# Reshaping a minibinder for a viral helicase

The target is a putative helicase from a viral metagenome, possibly just one domain of it: MRGIVVSPRAYKPTQMPRMWDEEMAVNHSIEAEEGVLGCLLLDWMQAEPEKVTRVMVSLKPKHFYREKNRWVYDACQALYKGGHPIDQVTVTHELEKQGKLEAVGGAAYLSHILSISTVPLNVEHYARIIRDCYNERRNGH

The starting design is a 70-residue, three-helix minibinder: SITEEDMERLIYIIRRLKALLQSPDANSEANKKQRRKLRKELAKIFSKLMKAAEDDDDEAAEKLLALLNQ

Structure prediction before any mutation:
């Protein structure tokens, strides 16, 4: 059932049914975003360095939906580019250096990610989900 | 710009890091020192790669990804 029926952007009813809003829900995955970040924060070298490098090459901060997740990932990439370990302490320091620590909610946000994550061993699966969601948002699905 | 030798060196460094992490002596000071050295070399090559990718030249990145999947 591949419809080419494209609703024009100008087609916006003044009253949107509540059910329609809920059914058009998700072009992002906070679970995937937290999954990638959790993997990187705990022990990026122990997540298999070739996988981490593949993620760092293919996943960019702009792919993240949540702005504070973009900033956390950007800090992870800055550390990786400097040859530094990535963990809660180093990422907190890098965010402070970039002037973004308060904006992400402080070190407590990183603790939150660690406290609610069972660290997934398949960081590349979550990274693919993030990229797919970004592409969906960009293409206006 | 990133060269074929840069790509080969990057692949070597990544494989070497994995071997060191999987070694029974992964926690030894010698192993940690070698991994720090390799991370610094990796960072230099990775920075060259990411500059190329910023200019929408994803060919080098795609080639690296293909080589890493072997």
């Amino acid at each position: 059932m591949r419809g080419i029926v494209v609703s024009p952007r100008a087609y916006k009813p003044t009253q949107m049914p509540r059910m329609w809003d809920e059914e058009m829900a998700v072009n992002h995955s906070i679970e995937a975003e937290e999954g990638v970040l959790g993997c990187l924060l705990l022990d990026w070298m122990q997540a298999e360095p070739e996988k981490v490098t593949r993620v760092m090459v293919s996943l960019k901060p702009k792919h993240f939906y949540r702005e504070k997740n973009r900033w956390v990932y950007d800090a992870c990439q800055a550390l990786y580019k400097g040859g530094h370990p990535i963990d809660q302490v180093t990422v907190t320091h890098e965010l402070e250096k970039q002037g973004k620590l308060e904006a992400v909610g402080g070190a407590a946000y990183l603790s939150h990610i660690l406290s609610i994550s069972t660290v997934p061993l398949n960081v590349e699966h979550y990274a693919r989900i993030i990229r797919d969601c970004y592409n969906e948002r960009r293409n206006g699905h | 710009s990133i060269t074929e030798e840069d790509m080969e060196r990057l692949i070597y460094i990544i494989r070497r890091l994995k071997a060191l992490l999987q070694s029974p002596d992964a926690n030894s000071e010698a192993n940690k020192k070698q991994r720090r050295k390799l991370r610094k070399e990796l960072a230099k090559i990775f920075s060259k790669l990411m500059k190329a990718a910023e200019d929408d030249d994803d060919e080098a990145a795609e080639k690296l990804l293909a080589l890493l999947n072997q």

The site is mostly helical. Binder helix 1 lies against the target's Pro49, Glu50 and Thr53. Helix 2 covers the target's Met56, Val57 and the stretch from Tyr80 to Gly83, while helix 3 meets its Arg54 and Val57.

All structures and binding effects here are model predictions, so experiments might show something different. Mutations always refer to the binder, and each design is built on and compared with the working design, the best so far.

## Design 1: A61K, L64H

With A61K and L64H, the design ranks far lower and has no reliable placement on the target. Both original side chains lightly brush the target's Val57, and Leu64 also its Thr53. Polar replacements may be unwelcome beside that hydrophobic valine.

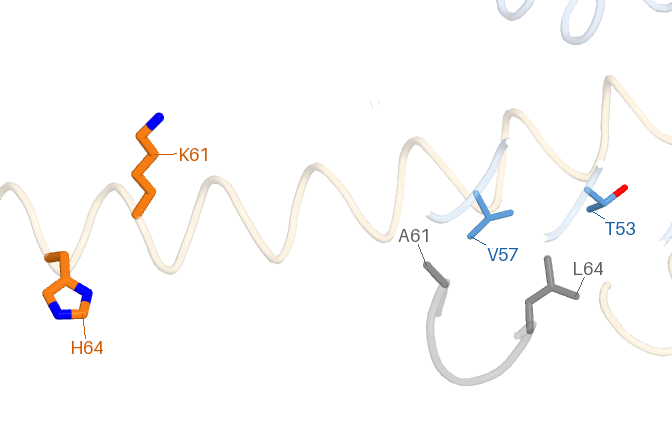
A61K and L64H overlaid on the earlier pose, with old side chains gray, new ones orange and the target's Thr53 and Val57 blue. Only one of the repeated predictions is pictured each time, with dashes for its possible hydrogen bonds; the description keeps to bonds found in a majority of the models.

## Design 2: K37R, S47N

K37R and S47N make a better predicted binder. Ser47 only grazes the target's Lys81, whereas Asn47 rests against it and hydrogen-bonds to its backbone. The longer amide is the likelier contributor, since position 37 makes no lasting contact either way. Both mutations enter the working design.

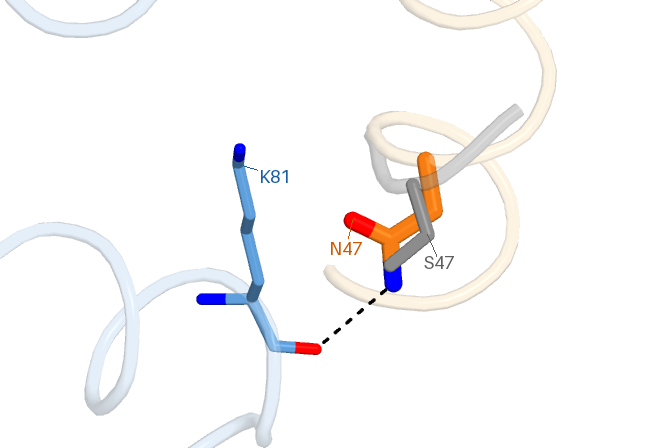
S47N beside the target's Lys81.

## Design 3: L17F, K18R, N47D, D57Y

The modelled interaction gets much weaker with L17F, K18R, N47D and D57Y. Arg18 keeps the lysine's salt bridge to the target's Glu50, while Phe17 and Tyr57 add contacts with the target's Met45 and Lys60, respectively. However, Asp47 loses hold of the target's Lys81, perhaps because a carboxylate cannot donate a hydrogen bond to a backbone carbonyl.

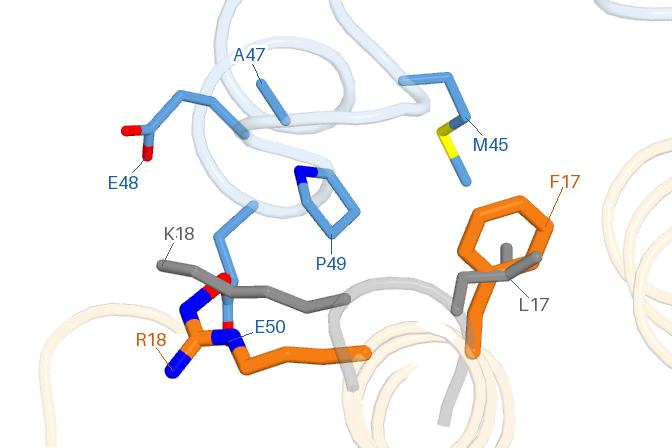
K18R and L17F near the target's Met45, Pro49 and Glu50.

## Design 4: I14L, K18R, L64Y

Combining I14L, K18R and L64Y ranks higher. Each keeps its partners on the target: Leu14 touches Pro49, Glu50 and Thr53, Arg18 pairs with Glu50, and Tyr64 leans on Val57. The contacts do not explain the gain. All three are carried forward.

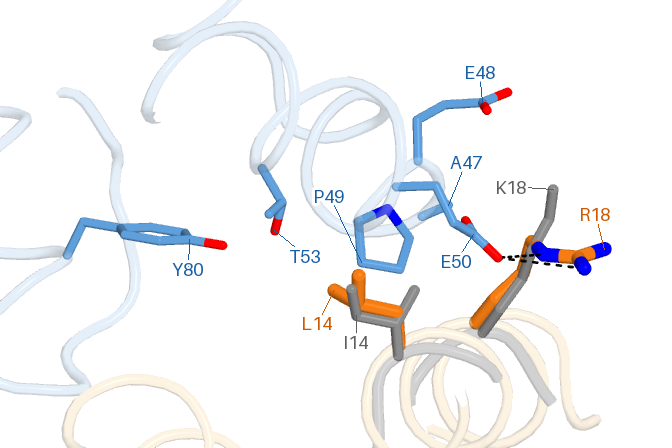
K18R and I14L around the target's Pro49, Glu50 and Thr53.

## Design 5: R15D, N47S, E62P

R15D, N47S and E62P give a far poorer predicted binder. Asp15 replaces a positive charge with a negative one near the target's Glu50, and Ser47 gives up the hydrogen bond to the target's Lys81. Pro62 may also distort helix 3, so there are several plausible causes.

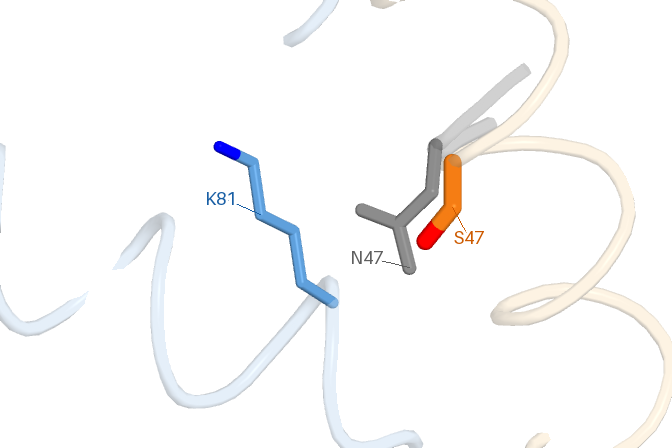
N47S next to the target's Lys81.

## Design 6: A43V, F46P

After A43V and F46P, the design ranks much lower, with no dependable binding arrangement. Ala43 had touched the target's Lys81, and Phe46 had nestled among its Met56, Val57, Tyr80 and Lys81. Proline removes that ring and probably disrupts helix 2, though valine's extra bulk could matter too.

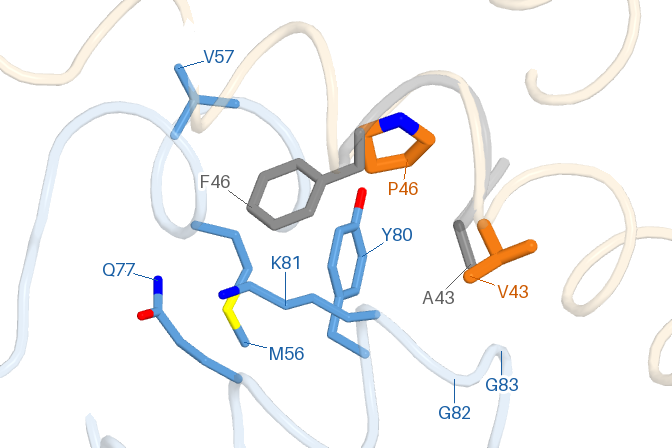
F46P and A43V facing the target's Met56, Val57, Tyr80 and Lys81.

## Design 7: L14F, L21M

L14F with L21M leaves the ranking essentially unchanged. Like the leucines they replace, Phe14 covers the target's Pro49, Glu50 and Thr53, and Met21 its Gln46 and Ala47. Arg18 trades the target's Glu50 for Glu48. A larger hydrophobic group seems tolerable at 14, but the working design stays as it is.

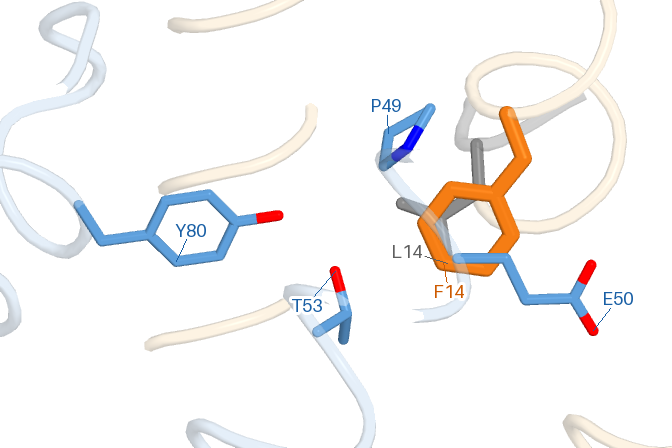
L14F over the target's Pro49, Glu50 and Thr53.

## Design 8: L17V, L42I, N47S

The trio L17V, L42I and N47S is a poorer predicted binder. Val17 still reaches the target's Pro49 and Ile42 its Tyr80, but serine again forfeits the hydrogen bond to its Lys81. That loss may be responsible, although β-branched valine and isoleucine also suit helices less well than leucine.

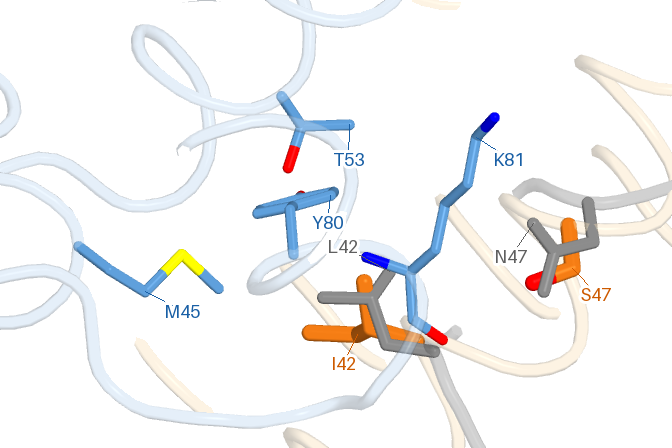
L42I and N47S by the target's Tyr80 and Lys81.

## Design 9: L21M, Q22R, F46Y

With L21M, Q22R and F46Y, the modelled interaction gets stronger. Tyr46 retains the phenylalanine's contacts and adds hydrogen bonds to the target's Gln77 and Met56 backbone. Where Gln22 merely skimmed the target's Ala47, Arg22 hydrogen-bonds to that backbone and forms a salt bridge with neighbouring Glu48. Met21 keeps the leucine's partners. The new polar links probably share the credit, and all three mutations join the working design.

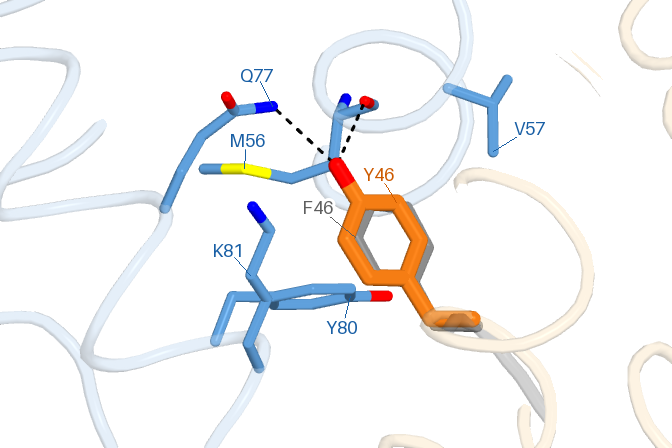
F46Y among the target's Met56, Val57, Gln77, Tyr80 and Lys81.

## Design 10: L14A, L49M

L14A plus L49M ranks far lower. Met49 settles more fully against the target's Val57, but Ala14 falls short of its Thr53, and Arg18 lies less closely against its Glu50. Alanine is probably too small to seat helix 1 well.

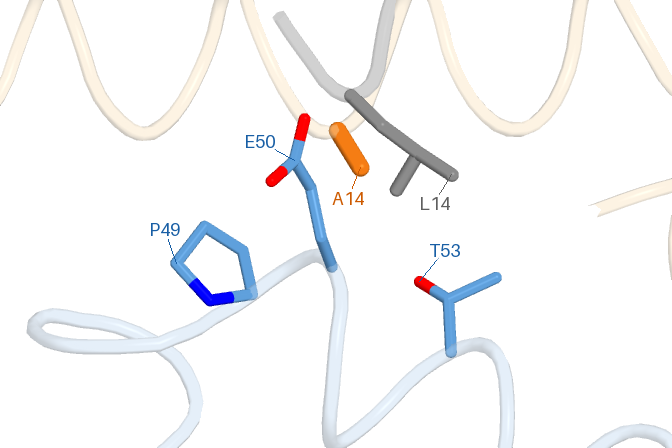
L14A opposite the target's Pro49, Glu50 and Thr53.

## Design 11: K32R, A53V, E54D, A61I

A better predicted binder emerges from K32R, A53V, E54D and A61I. Ile61 touches the target's Ser58, as alanine did, and the other three make no persistent contact. Nearby, the binder's Met50 and Asp55 now lie against the target's Lys60, and Asp55 also against its Lys62. The loop before helix 3 may sit better, but no single mutation can be credited. All four are kept.

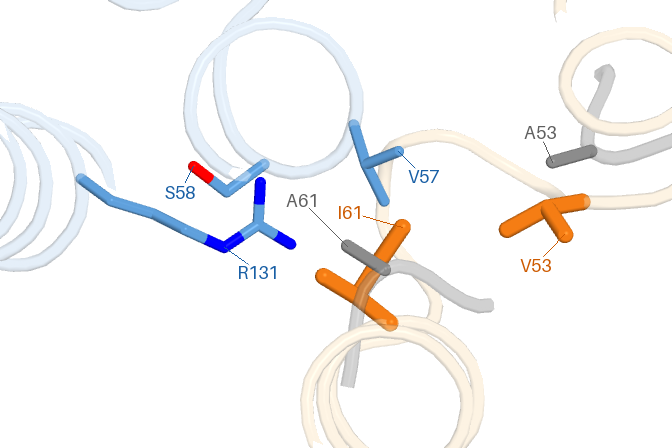
A61I and A53V with the target's Val57, Ser58 and Arg131.

## Design 12: Y46F, D56G

Y46F and D56G weaken the modelled interaction. Phe46 preserves the ring's packing but cannot hydrogen-bond to the target's Met56 and Gln77. Gly56 loses the aspartate's salt bridges to the target's Lys62 and Arg138, and Asp55 slips away from the target's Lys60 and Lys62. Either mutation could account for the decline.

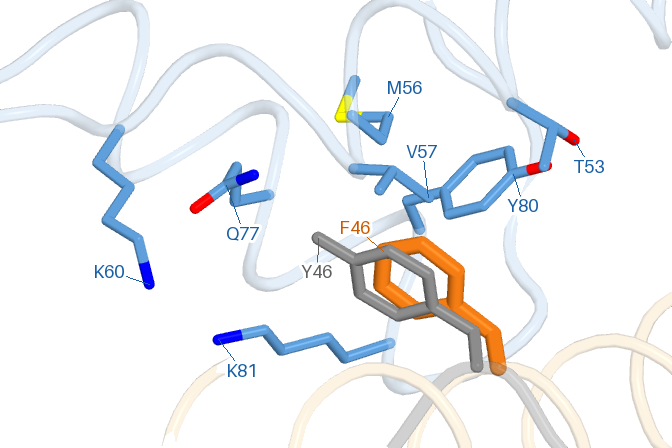
Y46F near the target's Met56, Val57, Gln77 and Tyr80.

## Design 13: L14A, A43G, D56G

The design carrying L14A, A43G and D56G ranks far lower and finds no convincing position on the target. These truncations trim the leucine over the target's Pro49 and Thr53, the methyl against its Lys81, and the charge facing its Lys62 and Arg138. Their effects may add up.

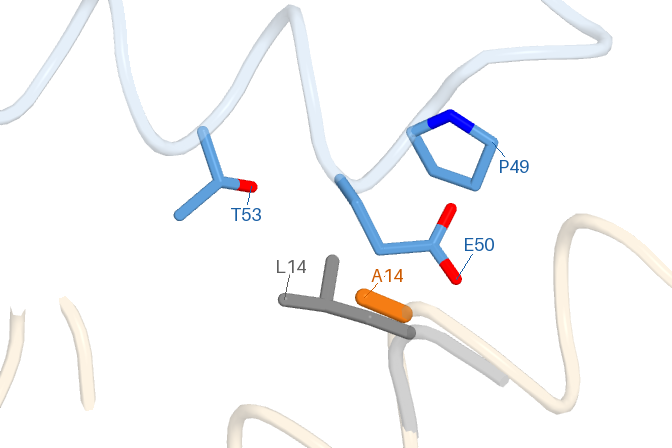
L14A overlaid on the earlier pose, by the target's Pro49, Glu50 and Thr53.

## Design 14: L14I, K40G, N47R

L14I, K40G and N47R yield a much poorer predicted binder whose placement is uncertain. Lys40 and Asn47 had hydrogen-bonded to the target's backbone at Gly82 and Lys81, respectively. Since earlier designs accommodated Ile14, suspicion falls mainly on the other two: glycine can loosen a helix, and arginine brings positive charge toward the target's lysine.

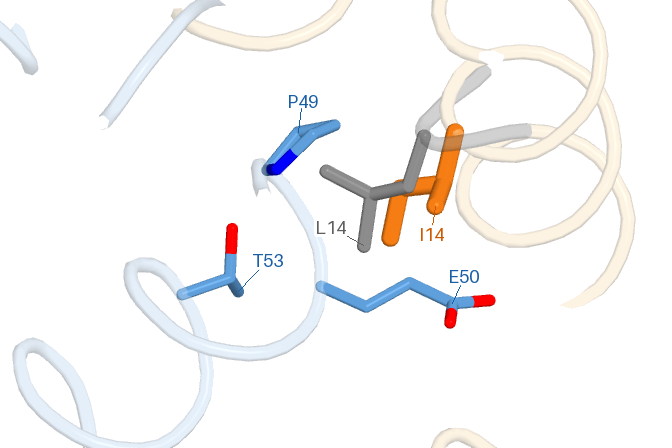
L14I alongside the target's Pro49, Glu50 and Thr53.

## Design 15: D55Q, D56G, N69D

Under D55Q, D56G and N69D, the modelled interaction becomes far weaker. Asp69 turns a hydrogen bond with the target's Arg54 into a salt bridge. But positions 55 and 56 let go of the target's Lys60, Lys62, Arg131 and Arg138, and the binder's Asp58 loses the target's Arg131 and Asn135. This basic patch appears to need an acidic partner.

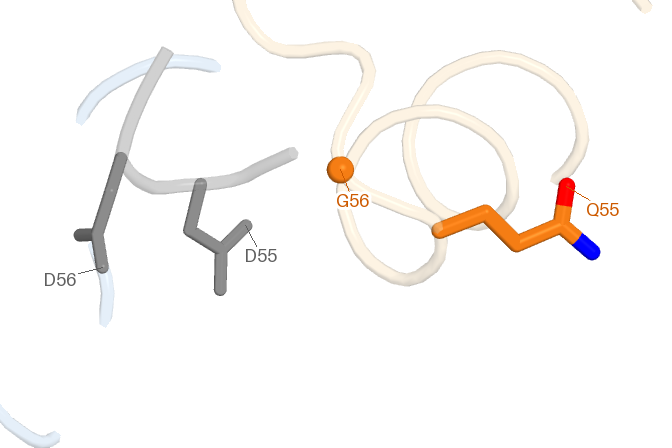
D55Q and D56G, with the old binder overlaid on the new pose and no target residue near enough to draw.

## Design 16: Y46E, D58N

The pair Y46E and D58N ranks much lower. Glu46 hydrogen-bonds to the target's Thr53 and Tyr80 but abandons its Met56, Val57, Gln77 and Lys81. Neutral Asn58 loses the salt bridge to the target's Arg131 and only brushes its Asn135. Charge has likely been added where a ring fits better, and removed where it was useful.

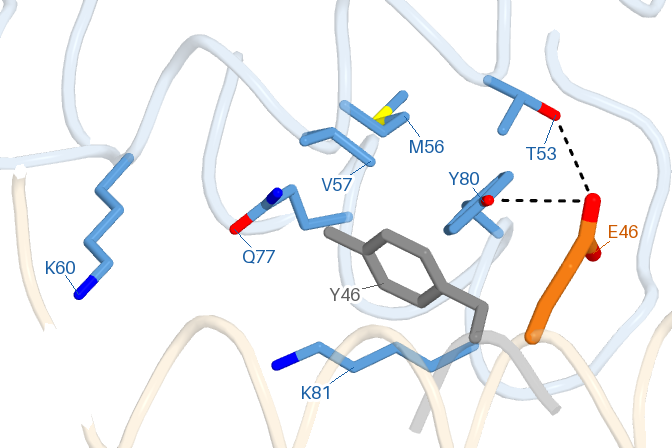
Y46E amid the target's Thr53, Met56, Val57 and Tyr80.

## Design 17: L14Y, E62Y

Introducing L14Y and E62Y makes a far poorer predicted binder, with no trustworthy pose. Leu14 had covered the target's Pro49, Glu50 and Thr53, and Glu62 had paired with its Arg128. Phenylalanine was tolerated at 14, so size alone is an unlikely explanation. The added hydroxyl or the lost salt bridge may matter more.

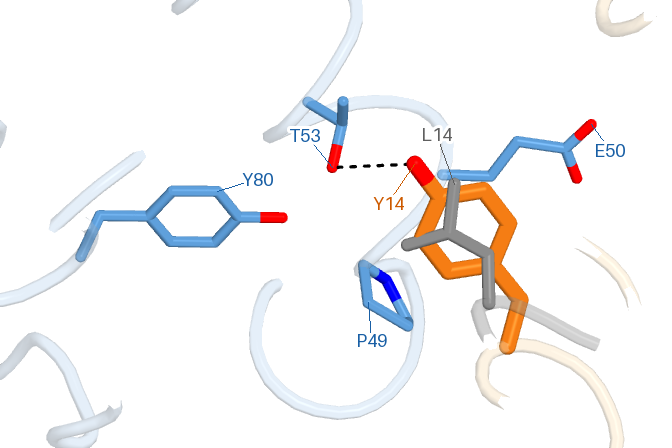
L14Y by the target's Pro49, Glu50, Thr53 and Tyr80.

## Design 18: L17F, R22Y, Y46T

L17F, R22Y and Y46T together rank far lower. The binder shifts, with Phe17 moving from the target's Pro49 to its Met45, and Tyr22 hydrogen-bonding to its Gln46 backbone but losing the Glu48 salt bridge. Thr46 bonds to the target's backbone at Tyr80 and Lys81, yet no longer reaches its Met56, Val57 or Gln77. These new contacts apparently cannot replace the old ones.

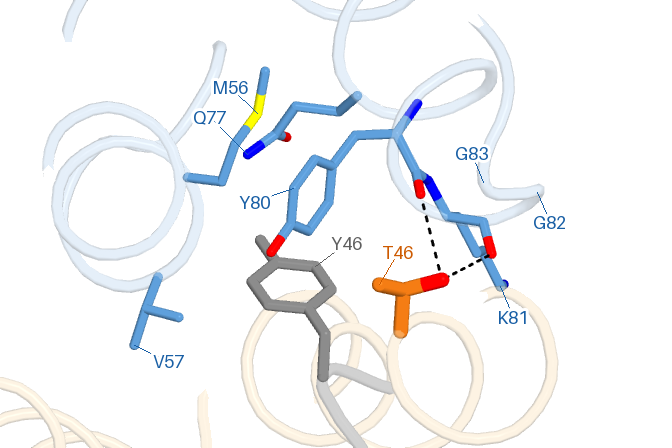
Y46T with the target's Met56, Val57, Gln77, Tyr80 and Lys81.

## The final design

Design 11 is the best overall, ranking far higher than the start with a confidently predicted interface. It carries I14L, K18R, L21M, Q22R, K32R, K37R, F46Y, S47N, A53V, E54D, A61I and L64Y.

Its sequence is: SITEEDMERLIYILRRLRALMRSPDANSEANRKQRRRLRKELAKIYNKLMKAVDDDDDEAIEKYLALLNQ

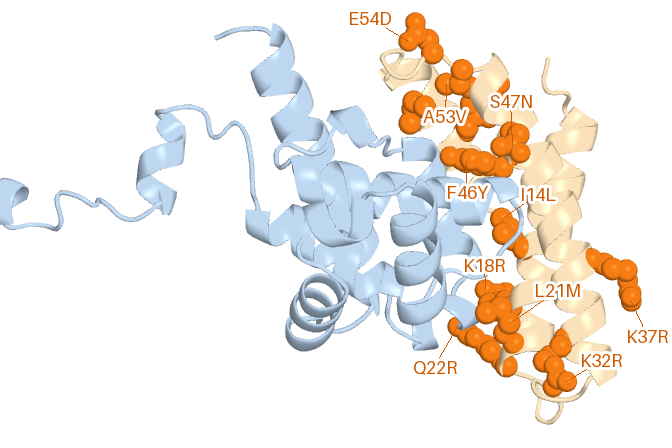
The final complex, with the target pale blue, the binder pale orange and side chains that differ from the start as orange spheres.

## What this target wants

Mutations always came in groups, so individual preferences are inferences. On helix 2, the predictions favor an aromatic ring at 46 among the target's Met56, Val57, Tyr80 and Lys81, preferably tyrosine, which also bonds to its Gln77. They favor asparagine at 47 to engage the target's Lys81 backbone.

On helix 1, they favor a sizeable hydrophobic residue such as leucine at 14, over the target's Pro49 and Thr53, with arginines at 18 and 22 for its Glu50 and Glu48. Around the start of helix 3, they favor acids at 55, 56, 58 and 62, facing the target's Lys62, Arg128, Arg131 and Arg138. Hydrophobic or aromatic residues at 61 and 64, and Leu65 and Leu68, suit the target's surface from Arg54 to Ser58.

The predictions argue against losing the ring at 46, shrinking 14 to alanine, neutralizing the acidic cluster, placing an acid near the target's Glu50, or putting proline or glycine into the binding helices.